# Antibody contacts on a Rheinheimera MoaD/ThiS family protein

The target was a MoaD/ThiS family protein from Rheinheimera, a member of a family of small sulfur carriers. Its sequence, possibly one domain of the protein, was: MNQAPVTEVLFFASLREAMQIGNLKLTLTKPVEVKDLILMIAGQSALFAAALTERELLVAINEQLASQQSMVQPGDTIALFPPVTGG

The starting antibody Fv was: VH: QVQLQQSGPGLVKPSQTLSLTCGISGDSIDSSKAVWNWLRQSPSRGLEWLGRTNYKSEWRNDYAVSMKSRITINPDTSRNQFSLQLNSVTPEDTAVYYCARLKIIEEEYTATLENVWGRGTLVTVSS VL: QSVLTQPPSASGTPGQRVTISCSGSSSNIEENLVNWYQQVPGKPPKLLIYYDFIRLSGVSDRFSGSKSGTSASLAISGLQSEDEADYYCEAYDDSLDEDVFGGGTKLTVL

This is the structural model for those sequences.
Amino acid sequence: MNQAPVTEVLFFASLREAMQIGNLKLTLTKPVEVKDLILMIAGQSALFAAALTERELLVAINEQLASQQSMVQPGDTIALFPPVTGG
Amino acid sequence: QVQLQQSGPGLVKPSQTLSLTCGISGDSIDSSKAVWNWLRQSPSRGLEWLGRTNYKSEWRNDYAVSMKSRITINPDTSRNQFSLQLNSVTPEDTAVYYCARLKIIEEEYTATLENVWGRGTLVTVSS
Amino acid sequence: QSVLTQPPSASGTPGQRVTISCSGSSSNIEENLVNWYQQVPGKPPKLLIYYDFIRLSGVSDRFSGSKSGTSASLAISGLQSEDEADYYCEAYDDSLDEDVFGGGTKLTVL
Repeated sequence: MNQAPVTEVLFFASLREAMQIGNLKLTLTKPVEVKDLILMIAGQSALFAAALTERELLVAINEQLASQQSMVQPGDTIALFPPVTGG
Repeated sequence: QVQLQQSGPGLVKPSQTLSLTCGISGDSIDSSKAVWNWLRQSPSRGLEWLGRTNYKSEWRNDYAVSMKSRITINPDTSRNQFSLQLNSVTPEDTAVYYCARLKIIEEEYTATLENVWGRGTLVTVSS
Repeated sequence: QSVLTQPPSASGTPGQRVTISCSGSSSNIEENLVNWYQQVPGKPPKLLIYYDFIRLSGVSDRFSGSKSGTSASLAISGLQSEDEADYYCEAYDDSLDEDVFGGGTKLTVL
């Protein structure tokens, strides 16, 4: 019996407040694009949908900045941030 | 290659308005995913963020709460520049003023953050 | 008096790893994102680390940011003479409703 690795999604700052949680843990069975991962999470509740789809997000995969088309591998850590604001 | 060229007077009298301009070459001020900032630095207070402007469907401005009553930042697309106006200055506003850009550069599968600064403008507020 | 506290100085020898600390509170570092700036003498600041750990374009992977609780750290591995500079942390503070900076740490490479 093999366990798929845990994929963790972290929510920061005002996005964390909108989500009302700091992280989610998922088990992915195959790679997915960032945008599709976000839609999967948004589909879990109206709260998540509002937080994740009504704003642009900054994304990092394993601490490296990524695009919406970047591939998430099972076991990755994904960080979601609100848009850049200051310097 | 993006460059920010600052201009404006280096001496301003108390109670007057400090006015600075940041000209942009190598990018457009309404560029997608760019944020245009003003900051300042003094020996007594260190670094301070003053405010920013950016274009996202419309122009958006955000100002430091402590500066909100005195500050205006104006983008100017025809001159490809953005300005800082700080009203009712006192000697405590003496500082080196900087403009800066923070921009997300997105590729199909990757992204990076770019940060570019002007050279700084010393503004002294004195009689 | 800075809301974020940094040691006023730090030092190391070439090749060493050094860390620069930034102490704050639950209203800033713990709940919000931390940025790090480098300022070489005579030059403008530049942003090194954005949103806790994201390196900007052109920043060496010798630089890394981290945080735990109300404290953040900038680590520099393989220290080089060009790393000699002032380093500042920055975070939004919920209580002040404003961005706050640390007082800076002067790093000397011996």

The site centred on a hydrophobic face around target L58 and F81 and the C-terminal tail from P82 to G87. Around it lay the F12–E17 stretch, the charged E54–E56 segment and the L65–S70 loop.

Every structure and every effect on binding described here came from computation, not experiment. Each round tested a set of mutations against the incumbent, the best design up to that point. Antibody residues are labelled heavy or light and numbered sequentially along each chain, without an antibody numbering scheme; unlabelled residues belong to the target.

## The rim and the hydrophobic face

Round 1 combined heavy T110S and A111T with light E31K, and predicted affinity decreased. In CDR-H3, heavy T111 added a hydrogen bond to the A66 backbone, while position 110 remained marginal and heavy Y109 lost its bond to S70. In CDR-L1, light E31 had made a salt bridge and a backbone hydrogen bond with R16; lysine only grazed A13. Reversing the charge beside an arginine was a plausible cost. The starting design stayed.

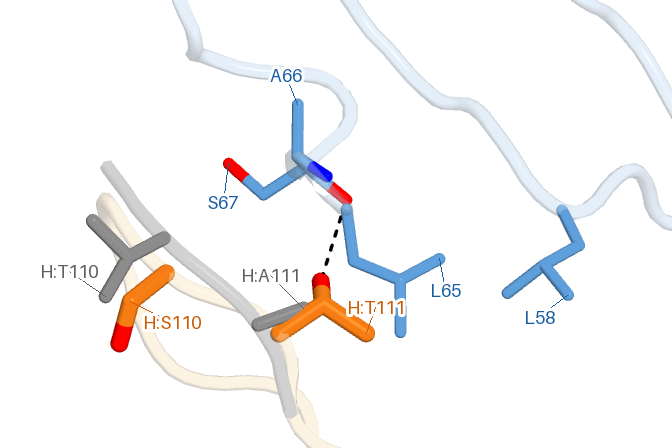
Heavy A111T and T110S near target L65, A66 and S67, with old side chains gray, new ones orange and target residues blue. The close-ups each come from a single predicted structure, whose polar contacts are dashed; the description keeps to bonds found in a majority of the models.

Round 2 made three CDR-L2 mutations, light Y51D, D52S and I54V. Predicted affinity decreased sharply, and no reliable pose emerged. Light Y51 had covered L58 and F81 and hydrogen-bonded to the P83 backbone, light I54 had rested on L65 and F81, and light D52 had only brushed F12. Less nonpolar bulk and a carboxylate over this hydrophobic face probably fitted poorly.

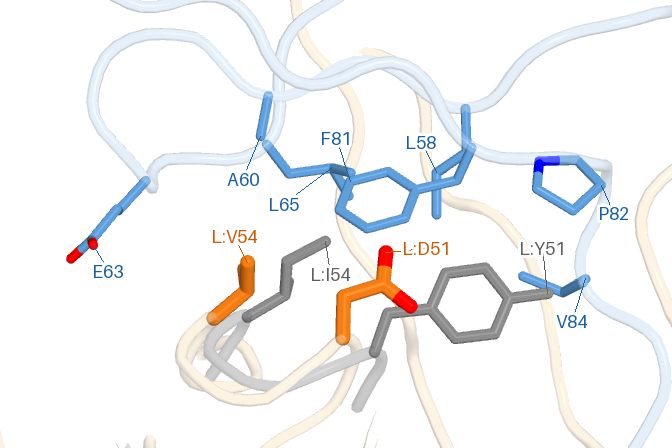
Light Y51D and I54V laid onto the earlier design's pose, near target L58, L65 and F81.

## The acidic edges and the light-chain aromatics

With heavy V35I and N54Y and light D97K, round 3 increased predicted affinity. The pose shifted, and heavy position 35 in CDR-H1 moved from V84 and T85 to E56 and P83. Two positions without steady contacts became engaged: heavy Y54 in CDR-H2 lay against E56, and light K97 in CDR-L3 formed a salt bridge with E17. Heavy R60 also reached E54. Longer side chains and a complementary charge may all have helped, and the trio became the incumbent.

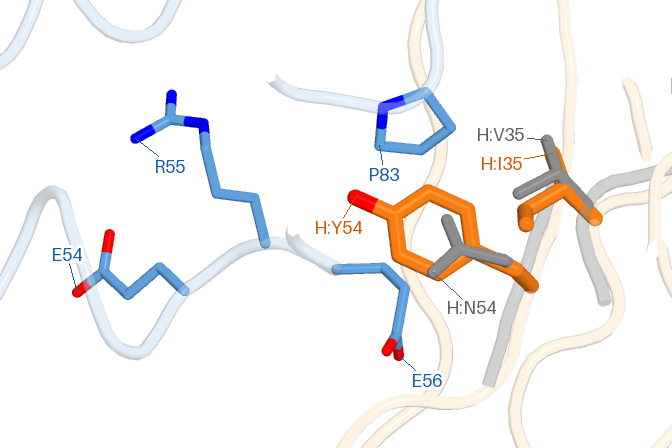
Heavy V35I and N54Y near target E54, E56 and P83, with the old binder laid onto the new pose.

Round 4 tested heavy N37Q with light N32Y and F53Y, and the decrease in predicted affinity was large. Heavy N37 had sat against G87, whereas glutamine scarcely reached T85. Light Y32 replaced a hydrogen bond to the A13 backbone with simple packing, and light Y53 kept E63 but lost A60. CDR-H3 also gave up contacts with L65 and Q68, suggesting that the bulkier set disturbed the wider fit.

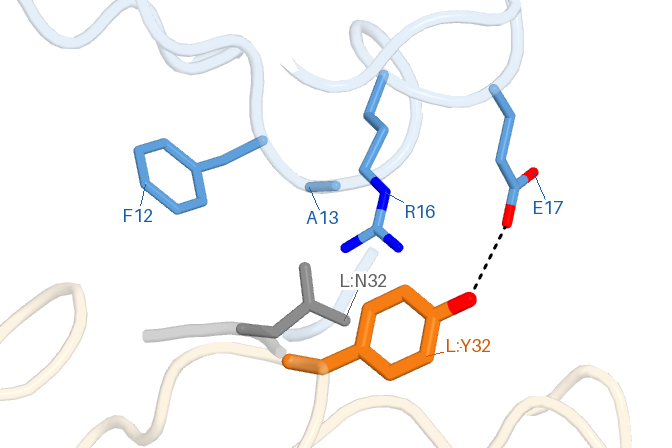
Light N32Y beside target F12, A13 and R16.

Light Y51W and Y92R followed in round 5, where predicted affinity decreased steeply. Tryptophan touched L58, L65 and F81 but lost the tyrosine's hydrogen bond to the P82 backbone. Its neighbour, light Y50, lost L58 and F81, so the larger ring may merely have displaced existing packing. In CDR-L3, light R92 formed a salt bridge with E17 in place of a hydrogen bond and no longer covered S14.

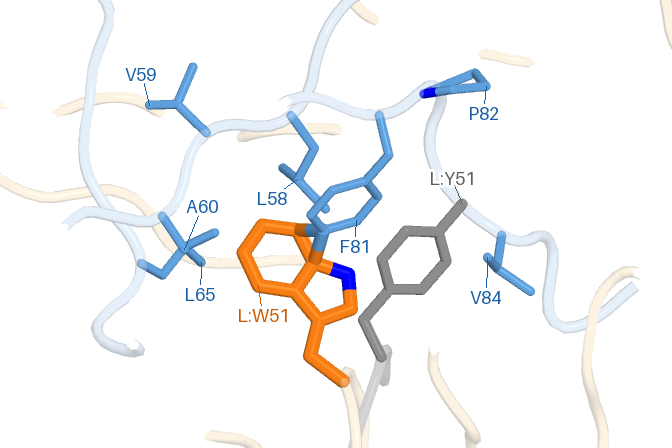
Light Y51W near target L58, L65 and F81.

## The C-terminal tail and its surroundings

Round 6 brought heavy S31A and N115Q with light D99N. Predicted affinity increased, and all three were kept. Heavy position 31 had no steady contact either way, and position 115 lost its faint touch on the terminal glycines. Light position 99 in CDR-L3 switched from hydrogen bonds with T85 to packing on G86 and bonding to the G87 backbone. A neutral amide may have suited the terminal carboxylate better than aspartate, though heavy R60 also gained a salt bridge with E54.

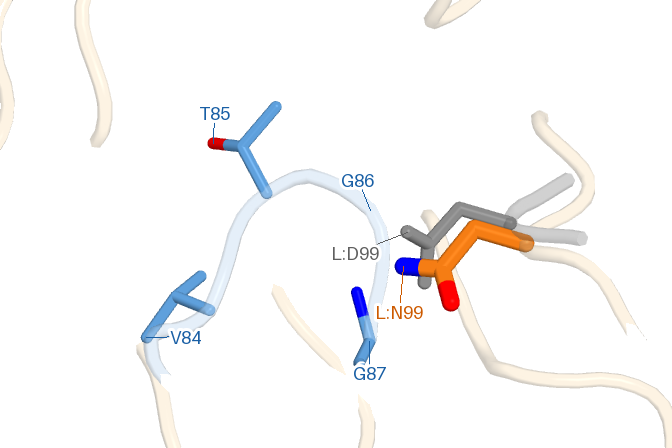
Light D99N beside target T85, G86 and G87.

Round 7 paired heavy L102F with light Y92L and decreased predicted affinity greatly, leaving no dependable pose. Heavy L102 in CDR-H3 had packed against T85, and light Y92 against A13 and S14. The added ring might have crowded the tail, or the removed one might have uncovered the edge of the site; the two could not be separated.

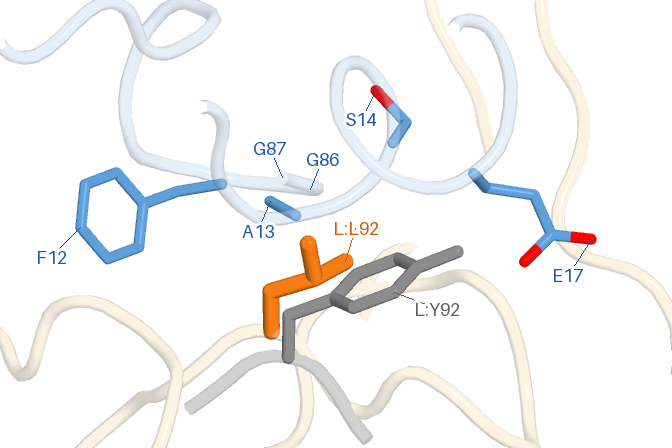
Light Y92L laid onto the earlier design's pose, near target A13, S14 and E17.

In round 8, heavy I35W and E108N with light N35L produced a large decrease in predicted affinity. Tryptophan added L58 to the E56 and P83 contacts, but heavy Y54 lost its hold on E54 and R55, and heavy R60 lost its salt bridge. The bulky ring may have pushed CDR-H2 away. Light position 35 moved from V84 to T85, while heavy N108 preserved the backbone bond to S67.

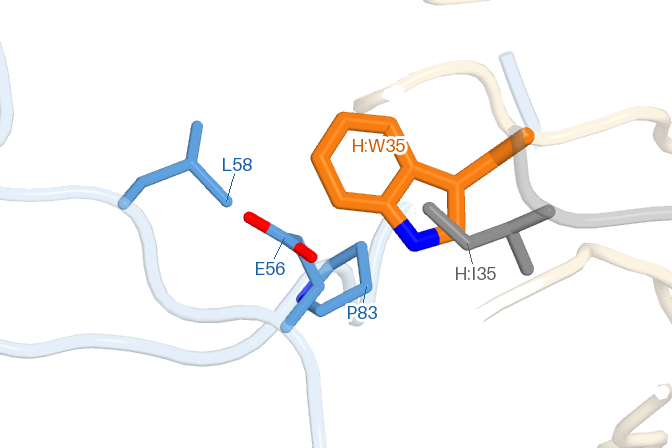
Heavy I35W against target E56, L58 and P83.

Round 9 introduced heavy A111R with light Y50I and Y92D. Predicted affinity decreased markedly, and the complex could not be placed with confidence. Framework residue light Y50 had spanned L58, F81 and V84, which isoleucine probably could not match. The other mutations put a long cation where alanine had skimmed L65 and A66, and replaced the ring on A13 and S14 with an acid near E17.

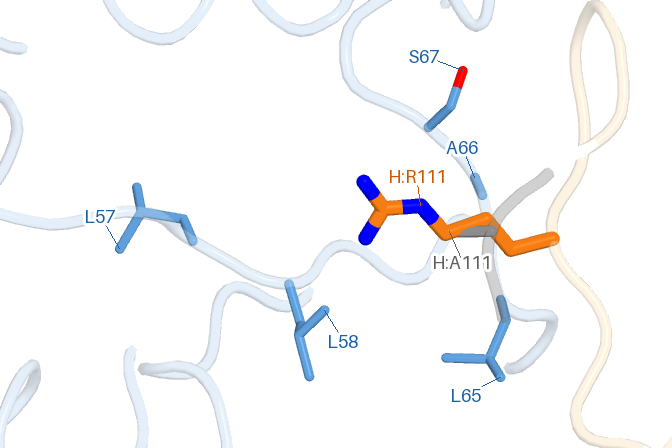
Heavy A111R near target L65, A66 and S67.

## The F12–E17 stretch and the facing loops

Heavy E108L and light N32D made up round 10, and predicted affinity increased. Heavy position 108 kept its bond to S67, which used the antibody's backbone and so needed no particular side chain. Light D32 retained the hydrogen bond to the A13 backbone, added packing on F12 and formed a salt bridge with R16. Adding charge without bulk was the likelier explanation, although it was not tested alone. Both mutations joined the incumbent.

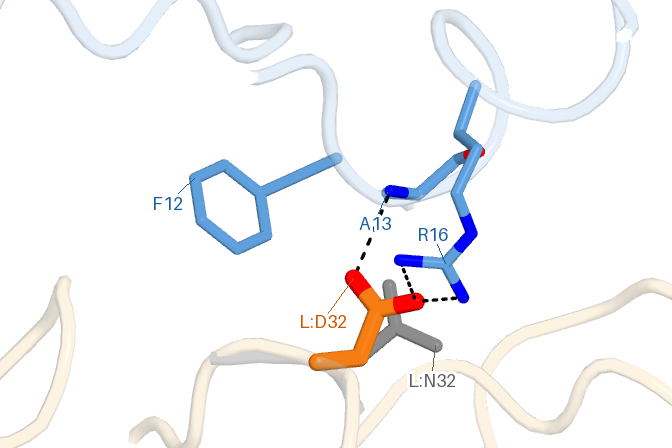
Light N32D beside target F12, A13 and R16.

Round 11 combined heavy I29V with two reversions, heavy I35V and light K97D, and gave a decrease in predicted affinity. Heavy position 29 had no steady contact in either form. The shorter heavy V35 hardly reached E56 and P83, and heavy K33 lost its salt bridge with E56. Light D97 turned the attraction to E17 into a like-charge encounter, consistent with the reading of round 3.

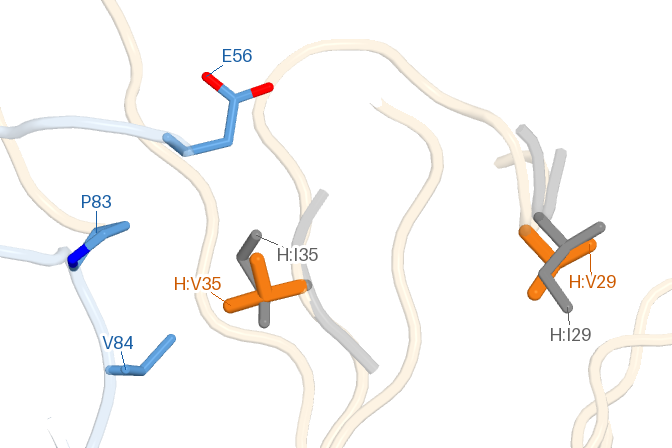
Heavy I35V and I29V, shown with target E56, P83 and V84.

For light D32W and L33R in round 12, predicted affinity decreased substantially. Tryptophan packed against F12 and R16 but supplied neither the salt bridge nor the bond to A13. Light L33 had touched both F12 and F81; arginine kept only F12. CDR-L1 appeared to need a small polar residue followed by a nonpolar one.

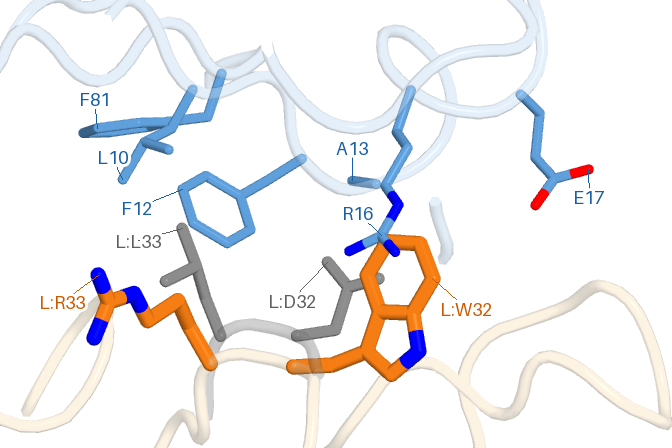
Light D32W and L33R near target F12, R16 and F81.

Round 13 tried heavy L102Y and light D94E, which decreased predicted affinity. Tyrosine made only glancing contact with V84 and T85, where leucine had packed on T85, and light E90 lost its bond to the G86 backbone. Light E94 in CDR-L3 kept the R16 salt bridge but brought its charge close to E17. Either looser tail packing or repulsion could have contributed.

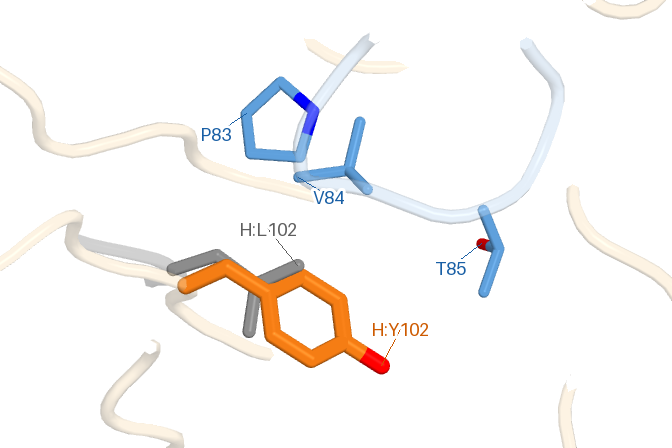
Heavy L102Y near target V84 and T85.

The mutations of round 14, heavy L113I and light L33D, decreased predicted affinity by a wide margin. In CDR-H3, the isoleucine touched L65 instead of L58 and V84, and heavy E106 lost Q68. Light D33 kept F12 but lost F81, as arginine had. Charge of either sign seemed ill suited to this aromatic pair, though neither mutation at that position was isolated.

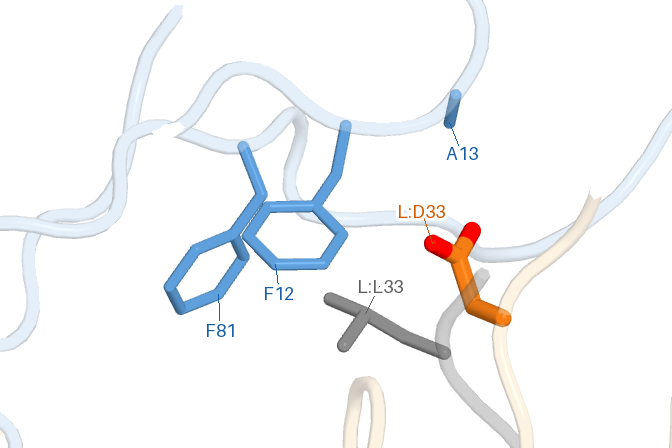
Light L33D near target F12 and F81.

## CDR-H2 and the light-chain contacts

Round 15 took heavy Y54E with light D32G and K97D. A large decrease in predicted affinity followed, with no trustworthy pose. Heavy Y54 had bonded to the E54 backbone and packed on R55, so glutamate put an acid beside an already acidic segment. The light-chain mutations removed the side chains that paired with R16 and E17. Charge complementarity probably suffered on both edges.

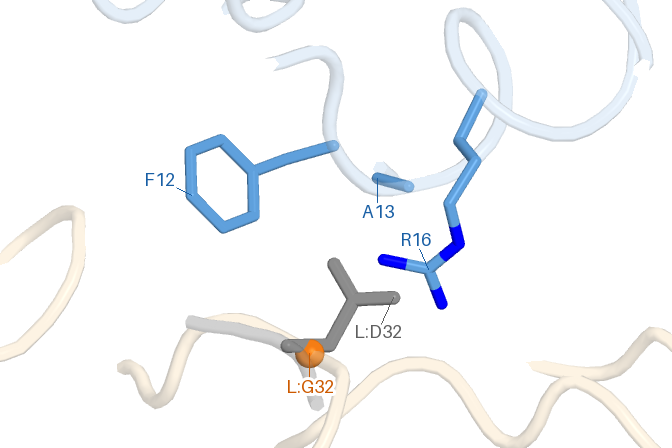
Light D32G laid onto the earlier design's pose, beside target F12, A13 and R16.

Under heavy R60S with light Y51H and Y92N, round 16 saw predicted affinity decrease heavily and yielded no convincing pose. Heavy R60 had held E54 through packing, a salt bridge and a bond to its backbone, a combination beyond serine's reach. Light Y51 had covered A60, A79 and F81, and light Y92 had covered A13 and S14. Smaller, more polar replacements presumably covered less.

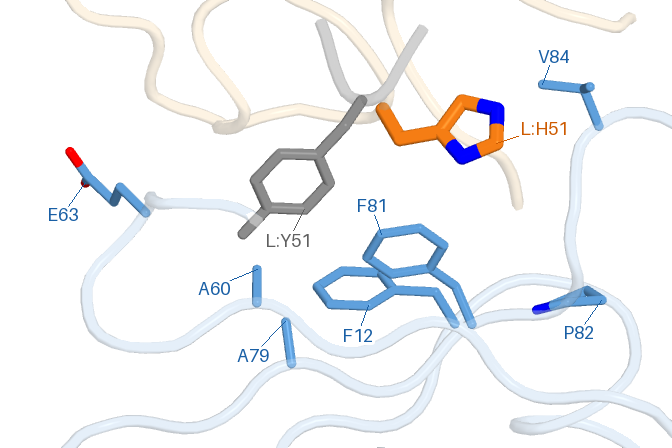
Light Y51H near target A60, A79 and F81.

Round 17 joined heavy Y54I to light Y50A and Y92F, and predicted affinity decreased strongly. Light F92 preserved the A13 and S14 packing and added E17, making it the least obvious culprit. Light A50 kept only V84, abandoning L58, L65 and F81. Heavy I54 lost the tyrosine's contacts with E54 and R55, and the salt bridges from heavy K56 and R60 disappeared too.

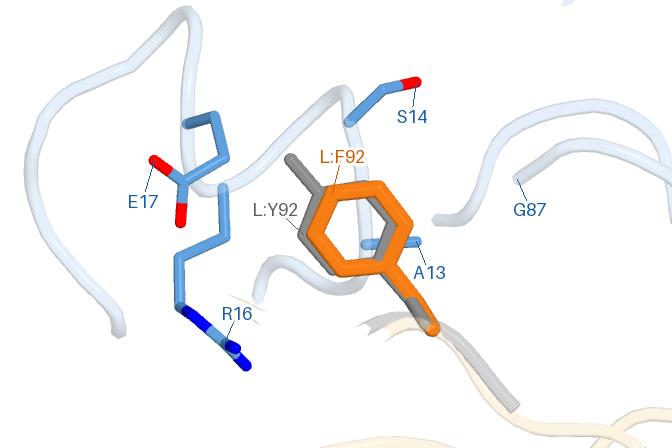
Light Y92F near target A13, S14 and E17.

Round 18 paired heavy Y54I with light D32S, for a large decrease in predicted affinity. Isoleucine merely skimmed E54–E56, lacking the tyrosine's reach and hydrogen-bonding hydroxyl. Serine only brushed F12 and engaged neither A13 nor R16. Heavy L102 and L113 also lost packing on the tail, suggesting that these edge contacts helped seat the centre.

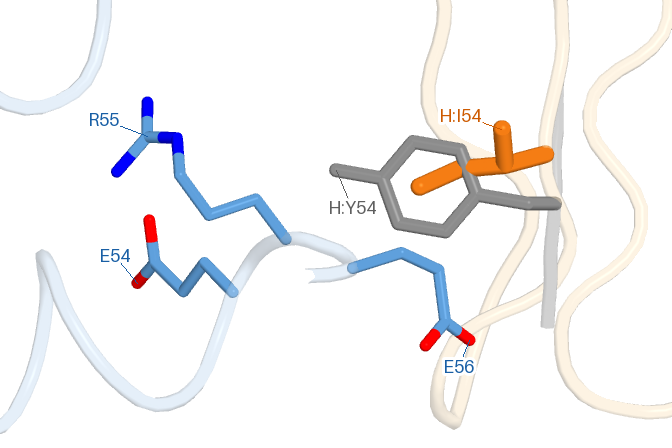
Heavy Y54I beside target E54, R55 and E56.

## The whole interface

The best design was the incumbent from round 10, carrying heavy S31A, V35I, N54Y, E108L and N115Q and light N32D, D97K and D99N. Its interface was confidently modelled, and its predicted affinity was far higher than at the start.

Its sequence was: VH: QVQLQQSGPGLVKPSQTLSLTCGISGDSIDASKAIWNWLRQSPSRGLEWLGRTYYKSEWRNDYAVSMKSRITINPDTSRNQFSLQLNSVTPEDTAVYYCARLKIIEELYTATLEQVWGRGTLVTVSS VL: QSVLTQPPSASGTPGQRVTISCSGSSSNIEEDLVNWYQQVPGKPPKLLIYYDFIRLSGVSDRFSGSKSGTSASLAISGLQSEDEADYYCEAYDDSLKENVFGGGTKLTVL

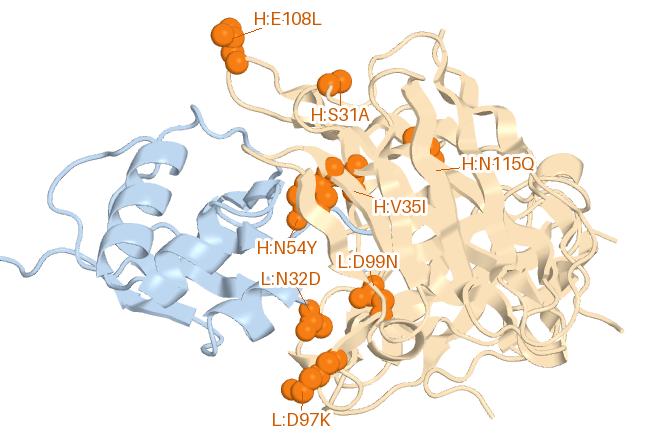
The whole final complex, with the target pale blue, the binder pale orange and side chains that differ from the start as orange spheres.

Because mutations were always tested in groups, the preferences at individual positions remained inferences. On the hydrophobic face, the predictions favored light Y50 and Y51 over F81 and its neighbours, light L33 against F12 and F81, and heavy L113 on L58 and V84. Along the tail, they favored medium aliphatic side chains at heavy I35 and L102 and a neutral amide at light N99.

At the edges, they favored matching charge residue by residue: short acids at light D32 and D94 for R16, light K97 for E17, and heavy K33, K56 and R60 for E54 and E56. Heavy Y54 supplied both a ring and a hydrogen bond, light Y92 covered A13 and S14, and CDR-H3 held the L65–S70 loop largely through backbone bonds.

The predictions argued against charge at light 33, large rings at light 32 or heavy 35 and 102, and added negative charge near E17. Every set that replaced light Y50, Y51 or Y92, or heavy Y54, also brought a large decrease in predicted affinity, so the models favored keeping those four tyrosines.